Designing a nanobody against a bacterial PilT domain protein

Our target is a bacterial PilT domain protein, with this sequence: MSRYILDTNIVTLSQYGNPNISQRAKIVGITNIFITTVTLEEQLKGRLAAISRCATKPELLSRAYQNLLTTQRYFCQMNLLEFNEAACECFKKLRQQKINTGTQDLRIAAIALVNDAIVVTQNYKDFIKVPNLKLEDWTINL

The starting nanobody, numbered sequentially rather than by an antibody scheme, is: QVQLVETGGGLVQPGGSLRLSCTASGFTISGFNLTWYRQAPGKQRELVAVISPIGGSTNYTDSVRGRFTISRDNTKNMVYLQMNSLKPEDTAVYYCNVDYFYSWGQGTQVTVSS

Backbone model:
């Protein structure tokens, strides 16, 4: 069974209940679905920024901290892949090829390549530039 | 072992109301979307409603929008579907489910007939 890595945008859309992502995820099964610590970093950064913006507005802090708690619980129950030494080496080689994509997306791509995983994304424009990377878009009907 | 148990179905007249409940065990529902699906005889399961773990946002299939309300209680590990203004076409077995987990309960039968 193929292994799938959800990019950060797909994780966000899934968290807001995208029905196409839900349907594909049930077919694939949770044991074959992975997210990366890069996505964990990006979502935590957003949660911490929201808390910081509410520092002088206590009535809004409760929701900001609830969102942080919800994020922690999500990642604790999902399969995480790390940016390990093999991914780091792959990332360096991709950087040398001057691939024009965001640094965080390139890190996800490196993790996917070293794990022989398919990246689930809406951002084909940038990810297709990465050689040998397998892509799917779960927001569309098959 | 993930388990989902649906309750609250029954026989009701058109225009009536029912409240479905779903109890989850083997995981915490906090952090995940919760969905209701239904399956009419001879048809595929279809999505009815979904509720997000973040912000509490909800989405509904067009045929139930304005009539059905999905809600969640993370402390009880439960999800609900309030069904109002029921129509014969709502007749189906209703299933709750959680994103990423491939586990179906027995469902609960809803029958709307005059």
């Amino acid at each position: 069974m193929s292994r799938y890595i959800l990019d950060t945008n797909i994780v966000t859309l899934s968290q807001y209940g995208n029905p196409n992502i839900s349907q594909r995820a049930k077919i694939v099964g949770i044991t074959n679905i992975f997210i990366t610590t890069v996505t964990l970093e990006e979502q935590l950064k957003g949660r911490l920024a929201a808390i910081s913006r509410c520092a002088t507005k206590p009535e809004l802090l409760s929701r900001a901290y609830q969102n942080l708690l919800t994020t922690q619980r999500y990642f604790c129950q999902m399969n995480l892949l790390e940016f390990n030494e093999a991914a780091c080496e792959c990332f360096k080689k991709l950087r040398q090829q001057k691939i024009n994509t965001g640094t965080q997306d390139l890190r996800i791509a490196a993790i996917a390549l070293v794990n022989d995983a398919i990246v689930v994304t809406q951002n084909y424009k940038d990810f297709i530039k990465v050689p040998n990377l397998k892509l799917e878009d779960w927001t569309i009907n098959l | 072992q993930v388990q989902l148990v649906e309750t609250g179905g029954g026989l009701v007249q058109p225009g009536g109301s029912l409240r479905l409940s779903c109890t989850a065990s083997g995981f915490t529902i906090s952090g995940f979307n919760l969905t209701w699906y239904r399956q009419a005889p001879g048809k595929q399961r279809e999505l009815v409603a979904v509720i997000s773990p973040i912000g509490g946002s909800t989405n509904y299939t067009d045929s139930v929008r304005g009539r059905f309300t999905i809600s969640r209680d993370n402390t009880k590990n439960m999800v609900y579907l309030q069904m109002n203004s029921l129509k014969p076409e709502d007749t189906a077995v209703y299933y709750c489910n959680v994103d990423y987990f491939y586990s179906w309960g027995q469902g609960t039968q809803v029958t709307v007939s005059s």

Every structure and binding outcome here is a computed prediction, and none has been measured in an experiment.

We begin with tryptophan in place of Asp99, a binder residue in CDR3 that hydrogen-bonds to the target's Ser22. In this variant, the predicted hold on the target is weaker, and no reliable bound pose emerges. Losing the hydrogen bond, or fitting a large ring into the loop as it stands, may be the difficulty.

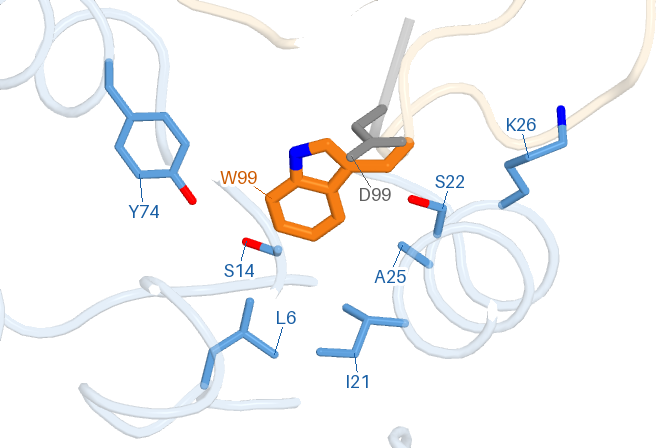
Tryptophan in place of Asp99 near the target's Ser22, Ala25 and Lys26, with the old side chain gray, the new one orange and target residues blue. Each close-up shows one of several predicted models, with close polar atoms joined by dashes; the text counts only contacts that most of the models share.

Back on the starting design, we try leucine in place of Asn33, which reaches from CDR1 to hydrogen-bond with the target's backbone at Ser14 and Gly17. Predicted affinity is compromised, and the binder's placement becomes uncertain. Leucine's side chain cannot make hydrogen bonds, so it probably leaves those backbone groups without a partner.

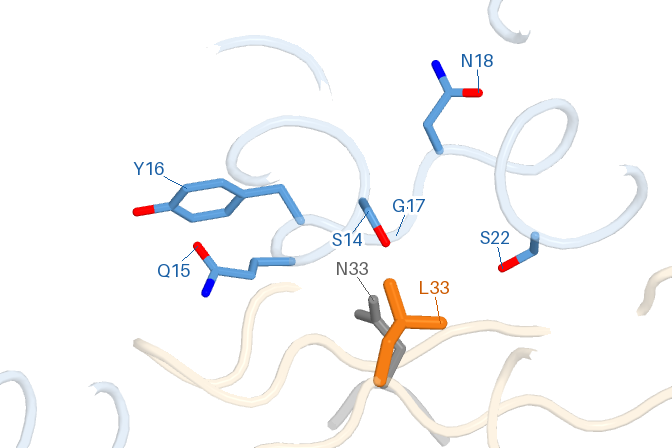
Leucine in place of Asn33, laid onto the earlier pose, beside the target's Ser14 and Gly17.

Next comes threonine in place of Gly31, a CDR1 residue that just grazes the target's Thr70 and Tyr74. Introducing it decreases the predicted affinity and leaves no dependable pose. Glycine may provide clearance, or a backbone shape that a branched residue cannot easily adopt.

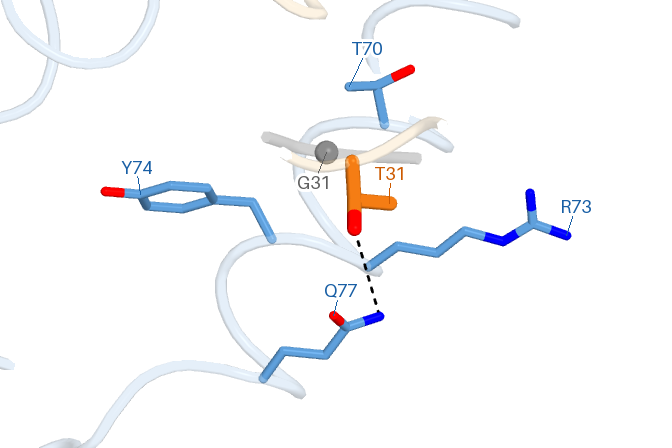
Threonine in place of Gly31, near the target's Thr70 and Tyr74.

One position along, we put glutamine in place of Phe32, whose ring rests against the target's Tyr74, Gln77 and Met78. The modelled hold is weaker, with no trustworthy arrangement of the two chains. A flexible polar side chain is probably a poor substitute for a flat hydrophobic one beside tyrosine and methionine.

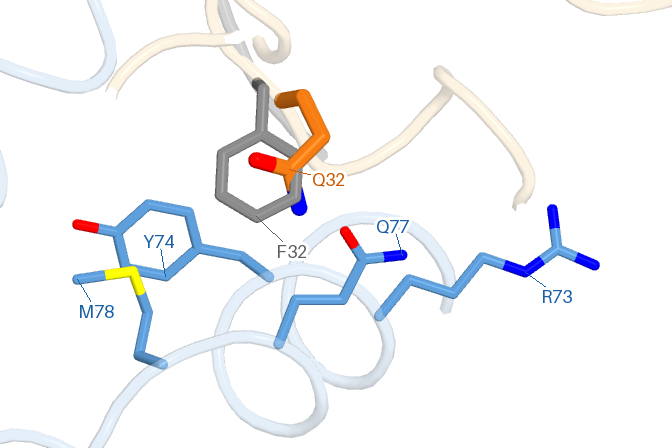
Glutamine in place of Phe32, with the target's Tyr74, Gln77 and Met78.

Now take two CDR3 changes together, arginine in place of Asn97 and threonine in place of Tyr100. Asn97 touches and hydrogen-bonds to the target's Lys26. Tyr100 lies against the target's Leu6, Ala25, Ile30, Ile33, Tyr74 and Met78, and hydrogen-bonds to its Ser14, Tyr74 and Ile30 backbone. Predicted affinity is compromised, and the pose is unresolved. Arginine brings positive charge toward a lysine, while threonine gives up a broad hydrophobic contact, so either could be responsible. We keep the starting sequence as the working design.

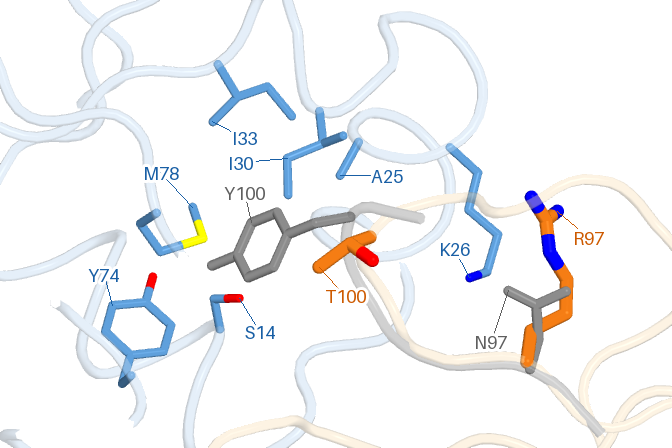
Arginine in place of Asn97 and threonine in place of Tyr100, laid onto the earlier pose, with the target's Lys26, Ile30 and Tyr74.

Another pair puts serine in place of Pro53 in CDR2 and serine in place of Phe101 in CDR3. The proline leans on the target's Thr70, and the phenylalanine on its Ile30. Introducing both increases the predicted affinity, and this becomes the working design. Ser53 hydrogen-bonds to the backbone of the target's Gln15 through both its side chain and its main chain, and the binder's Ile54 adds another backbone bond there. Ser101 only brushes the target's Lys26. Serine offers a hydroxyl and a backbone NH that proline lacks, which plausibly helps, though we cannot separate the two changes.

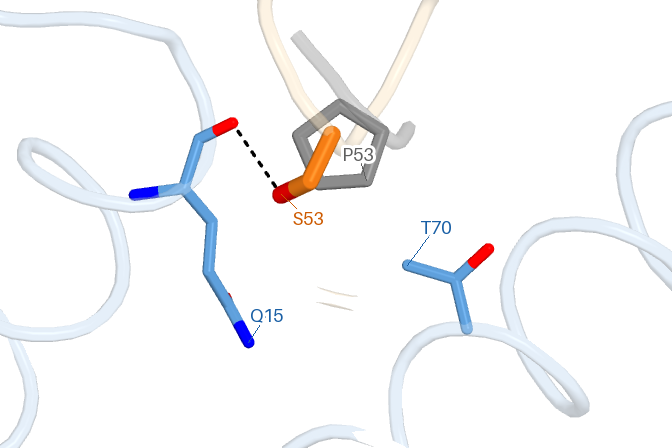
Serine in place of Pro53, with the target's Gln15 and Thr70.

We return to CDR1 with serine in place of Asn33, which by now bonds only to the backbone of the target's Ser14. The predicted hold is stronger, so we keep the change. Serine preserves that bond, and contacts shift around it: the binder's Val50 meets the target's Gly17, and its Asp99 gains a bond to the target's Ser14 as its Tyr100 loses one. Taken with the leucine result, this suggests the site suits a small polar side chain.

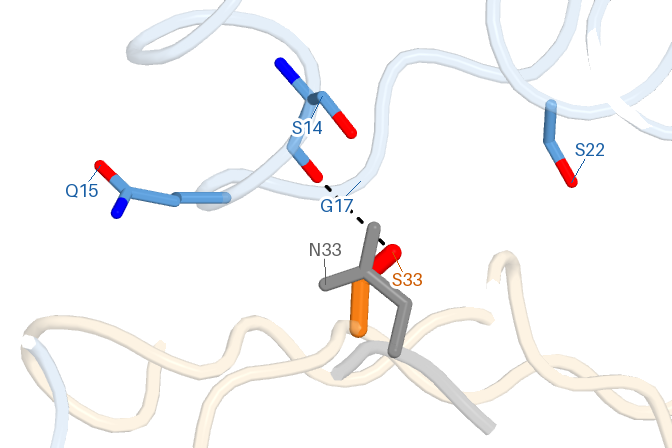
Serine in place of Asn33, near the target's Ser14 and Gly17.

In CDR2, consider glutamine in place of Ile54, which nestles among the target's Gln15, Tyr16, Asn67 and Thr70. Predicted affinity is severely compromised, and no credible pose remains. Those neighbors have polar groups, but isoleucine probably fits against their carbon surfaces in a way glutamine cannot. Ile54 stays.

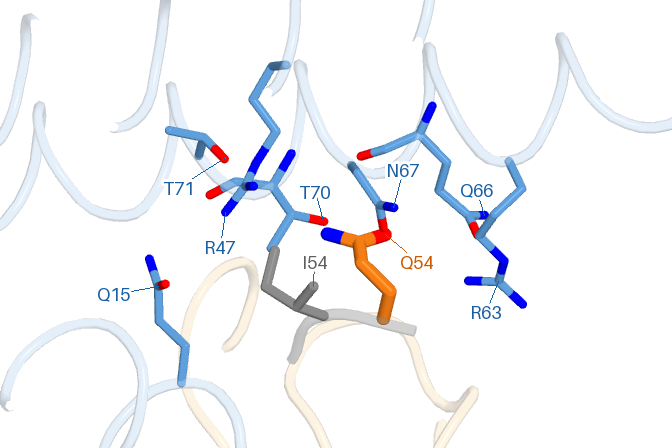
Glutamine in place of Ile54, laid onto the earlier pose, among the target's Gln15, Asn67 and Thr70.

Nearby, we try alanine in place of Ser52, which sits against the target's Tyr16. Introducing alanine increases the expected affinity, and it joins the working design. The Tyr16 contact persists, and elsewhere the binder's Tyr100 gains a bond to the backbone of the target's Gln77. Ser52 no longer had the hydrogen bond to the target it made at the start, so a plain methyl group may suit the spot better.

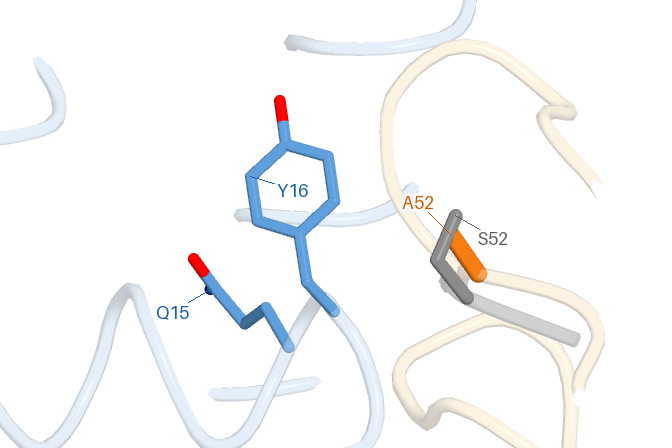
Alanine in place of Ser52, beside the target's Gln15 and Tyr16.

On this background we revisit tryptophan in place of Asp99. The aspartate now hydrogen-bonds to the target's Ser14 and Ser22 and lies against the latter. This time the predicted hold is stronger, and we carry tryptophan forward. Its ring spreads across the target's Ser22, Ala25, Lys26, Ile30, Ile33 and Met78, much of the patch that the binder's Tyr100 originally covered. The binder's Val98 also gains a backbone bond to the target's Lys26. Burying this largely hydrophobic surface probably outweighs the lost polar contacts. Since the same change lowered predicted affinity earlier, the intervening changes may have made room for the ring.

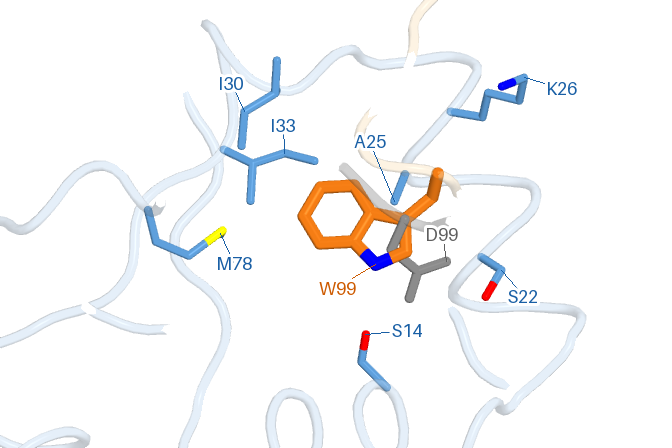
Tryptophan in place of Asp99, with the target's Ala25, Lys26, Ile30, Ile33 and Met78.

Next we combine asparagine in place of Ser30 in CDR1 with proline in place of Tyr102 in CDR3. The serine touches the target's Arg73, while the tyrosine lies on the target's Gly29 and Ile30 and hydrogen-bonds to its Thr31. Predicted affinity is improved, and both changes stay. Asn30 keeps the Arg73 contact, touches and hydrogen-bonds to the target's Thr70, and bonds through its backbone to the target's Gln77. Pro102 merely skims the target's Lys26. Asparagine's longer reach may help, or proline may steady CDR3, and the pair cannot tell us which.

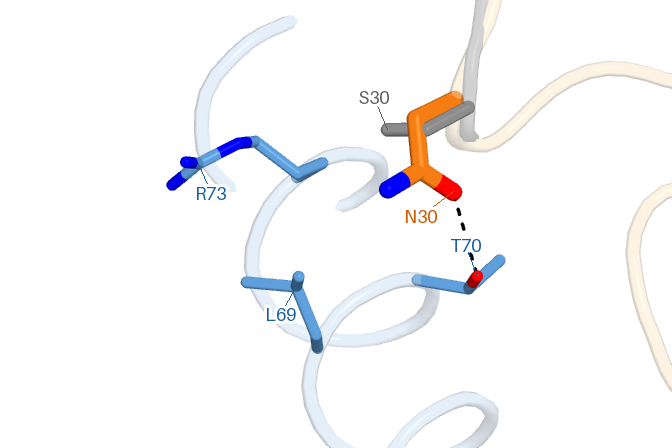
Asparagine in place of Ser30, near the target's Thr70 and Arg73.

Then comes glycine in place of Phe27, a CDR1 residue in only glancing contact with the target's Gln77. Introducing glycine sharply decreases the predicted affinity, so Phe27 stays. Glycine makes no lasting contact, and the binder loses the packing of Thr28 on the target's Arg73 and of Asn30 on its Thr70, along with Val98's bond to the target's Lys26. The phenylalanine probably supports the loop from within, which would explain why so small a contact conceals so large a role.

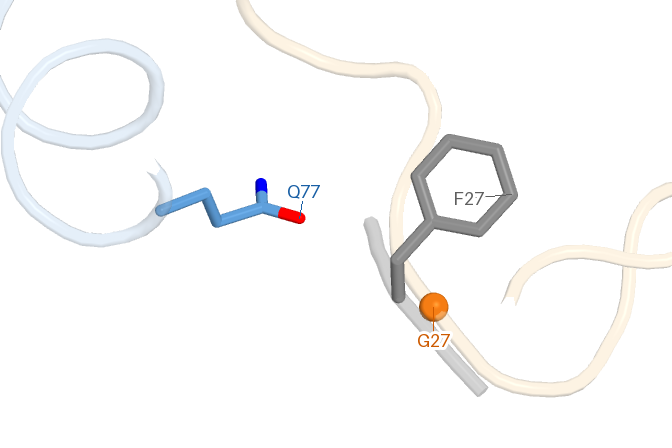
Glycine in place of Phe27, with the target's Gln77.

Now we pair serine in place of Asn30 with tyrosine in place of Trp99. The asparagine engages the target's Thr70, Arg73 and Gln77, and the tryptophan covers the patch around its Ala25, Ile30 and Met78. The modelled hold is weaker, and we keep neither. Ser30 scarcely reaches the target's Thr70 and Arg73. Tyr99 hydrogen-bonds to the target's Tyr74 but packs only against its Ala25 and Ile30. Both side chains are smaller and cover less, so either or both may account for the loss.

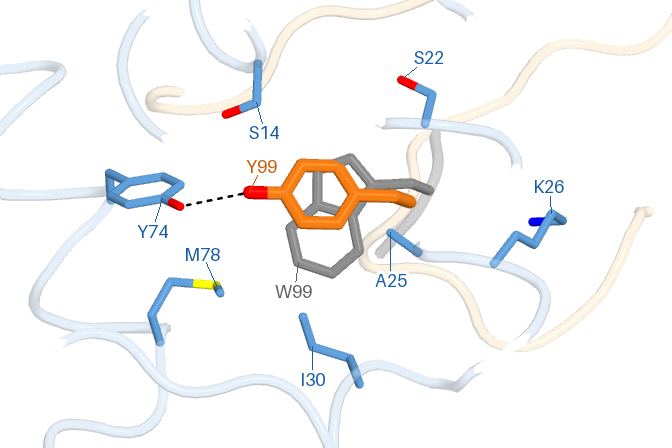
Tyrosine in place of Trp99, near the target's Ala25, Ile30 and Tyr74.

In CDR2, we try isoleucine in place of Val50, which rests on the target's Gly17. Predicted affinity is essentially unaltered, and valine remains. Isoleucine makes the same contact, so its extra carbon appears to find nothing useful.

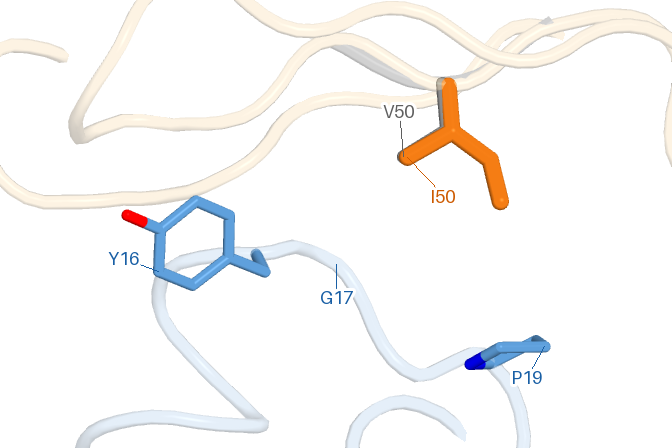
Isoleucine in place of Val50, beside the target's Tyr16, Gly17 and Pro19.

In CDR3, we put threonine in place of Ser103, which hardly touches the target's Lys26. Introducing it leaves the predicted affinity about the same, and serine remains. Thr103 shows a backbone hydrogen bond to that lysine, but a bond at this peripheral position seems to add little.

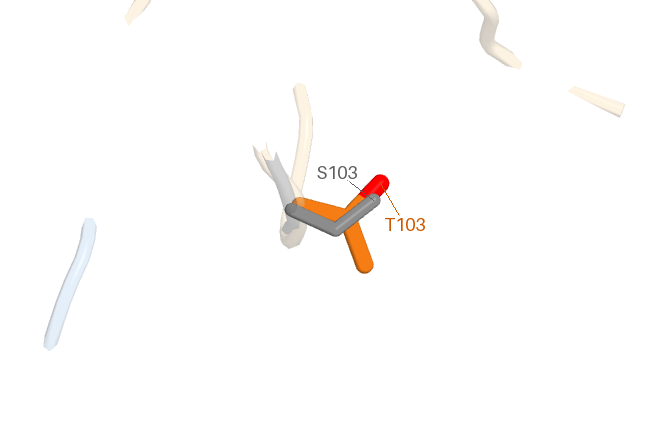
Threonine in place of Ser103, with no target residue close enough to be drawn.

The best design overall carries Asn30, Ser33, Ala52, Ser53, Trp99, Ser101 and Pro102. It is predicted to bind far better than the starting nanobody, with a confidently modelled interface. Its sequence is: QVQLVETGGGLVQPGGSLRLSCTASGFTINGFSLTWYRQAPGKQRELVAVIASIGGSTNYTDSVRGRFTISRDNTKNMVYLQMNSLKPEDTAVYYCNVWYSPSWGQGTQVTVSS

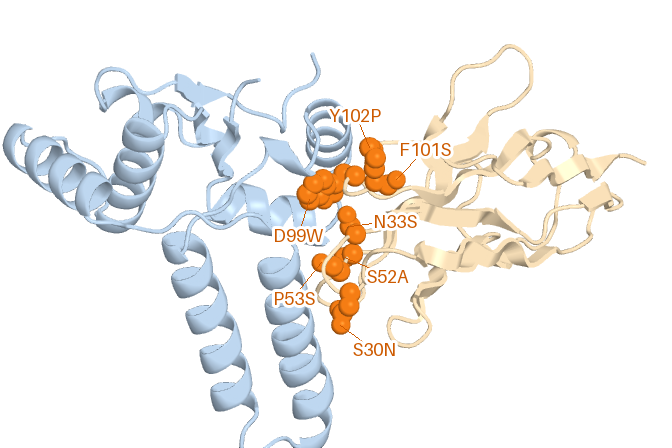
The whole final complex, with the target pale blue, the binder pale orange and the side chains that differ from the start as orange spheres.

So what does this target want? The predictions favor hydrophobic anchors from all three binder loops: Phe32 against the target's Tyr74 and Met78, Ile54 between its Tyr16 and Thr70, and Trp99 across its Ala25, Ile30, Ile33 and Met78, with the binder's Tyr100 alongside. The tryptophan is favored only once the surrounding sequence has changed.

Around those anchors, the predictions favor small binder residues: Ser33 bonding to the target's Ser14 backbone, and Ala52 against its Tyr16. The binder's Ser53 and Asn30 supply further hydrogen bonds, although each arrived with another change. The target's Lys26 is met by the binder's neutral Asn97 and its CDR3 backbone.

The predictions argue against glutamine at binder positions 32 and 54, leucine at 33, threonine at 31, and pairing arginine at 97 with threonine at 100. They also favor keeping the binder's Phe27, which barely meets the target but probably holds CDR1 in the shape that fits it.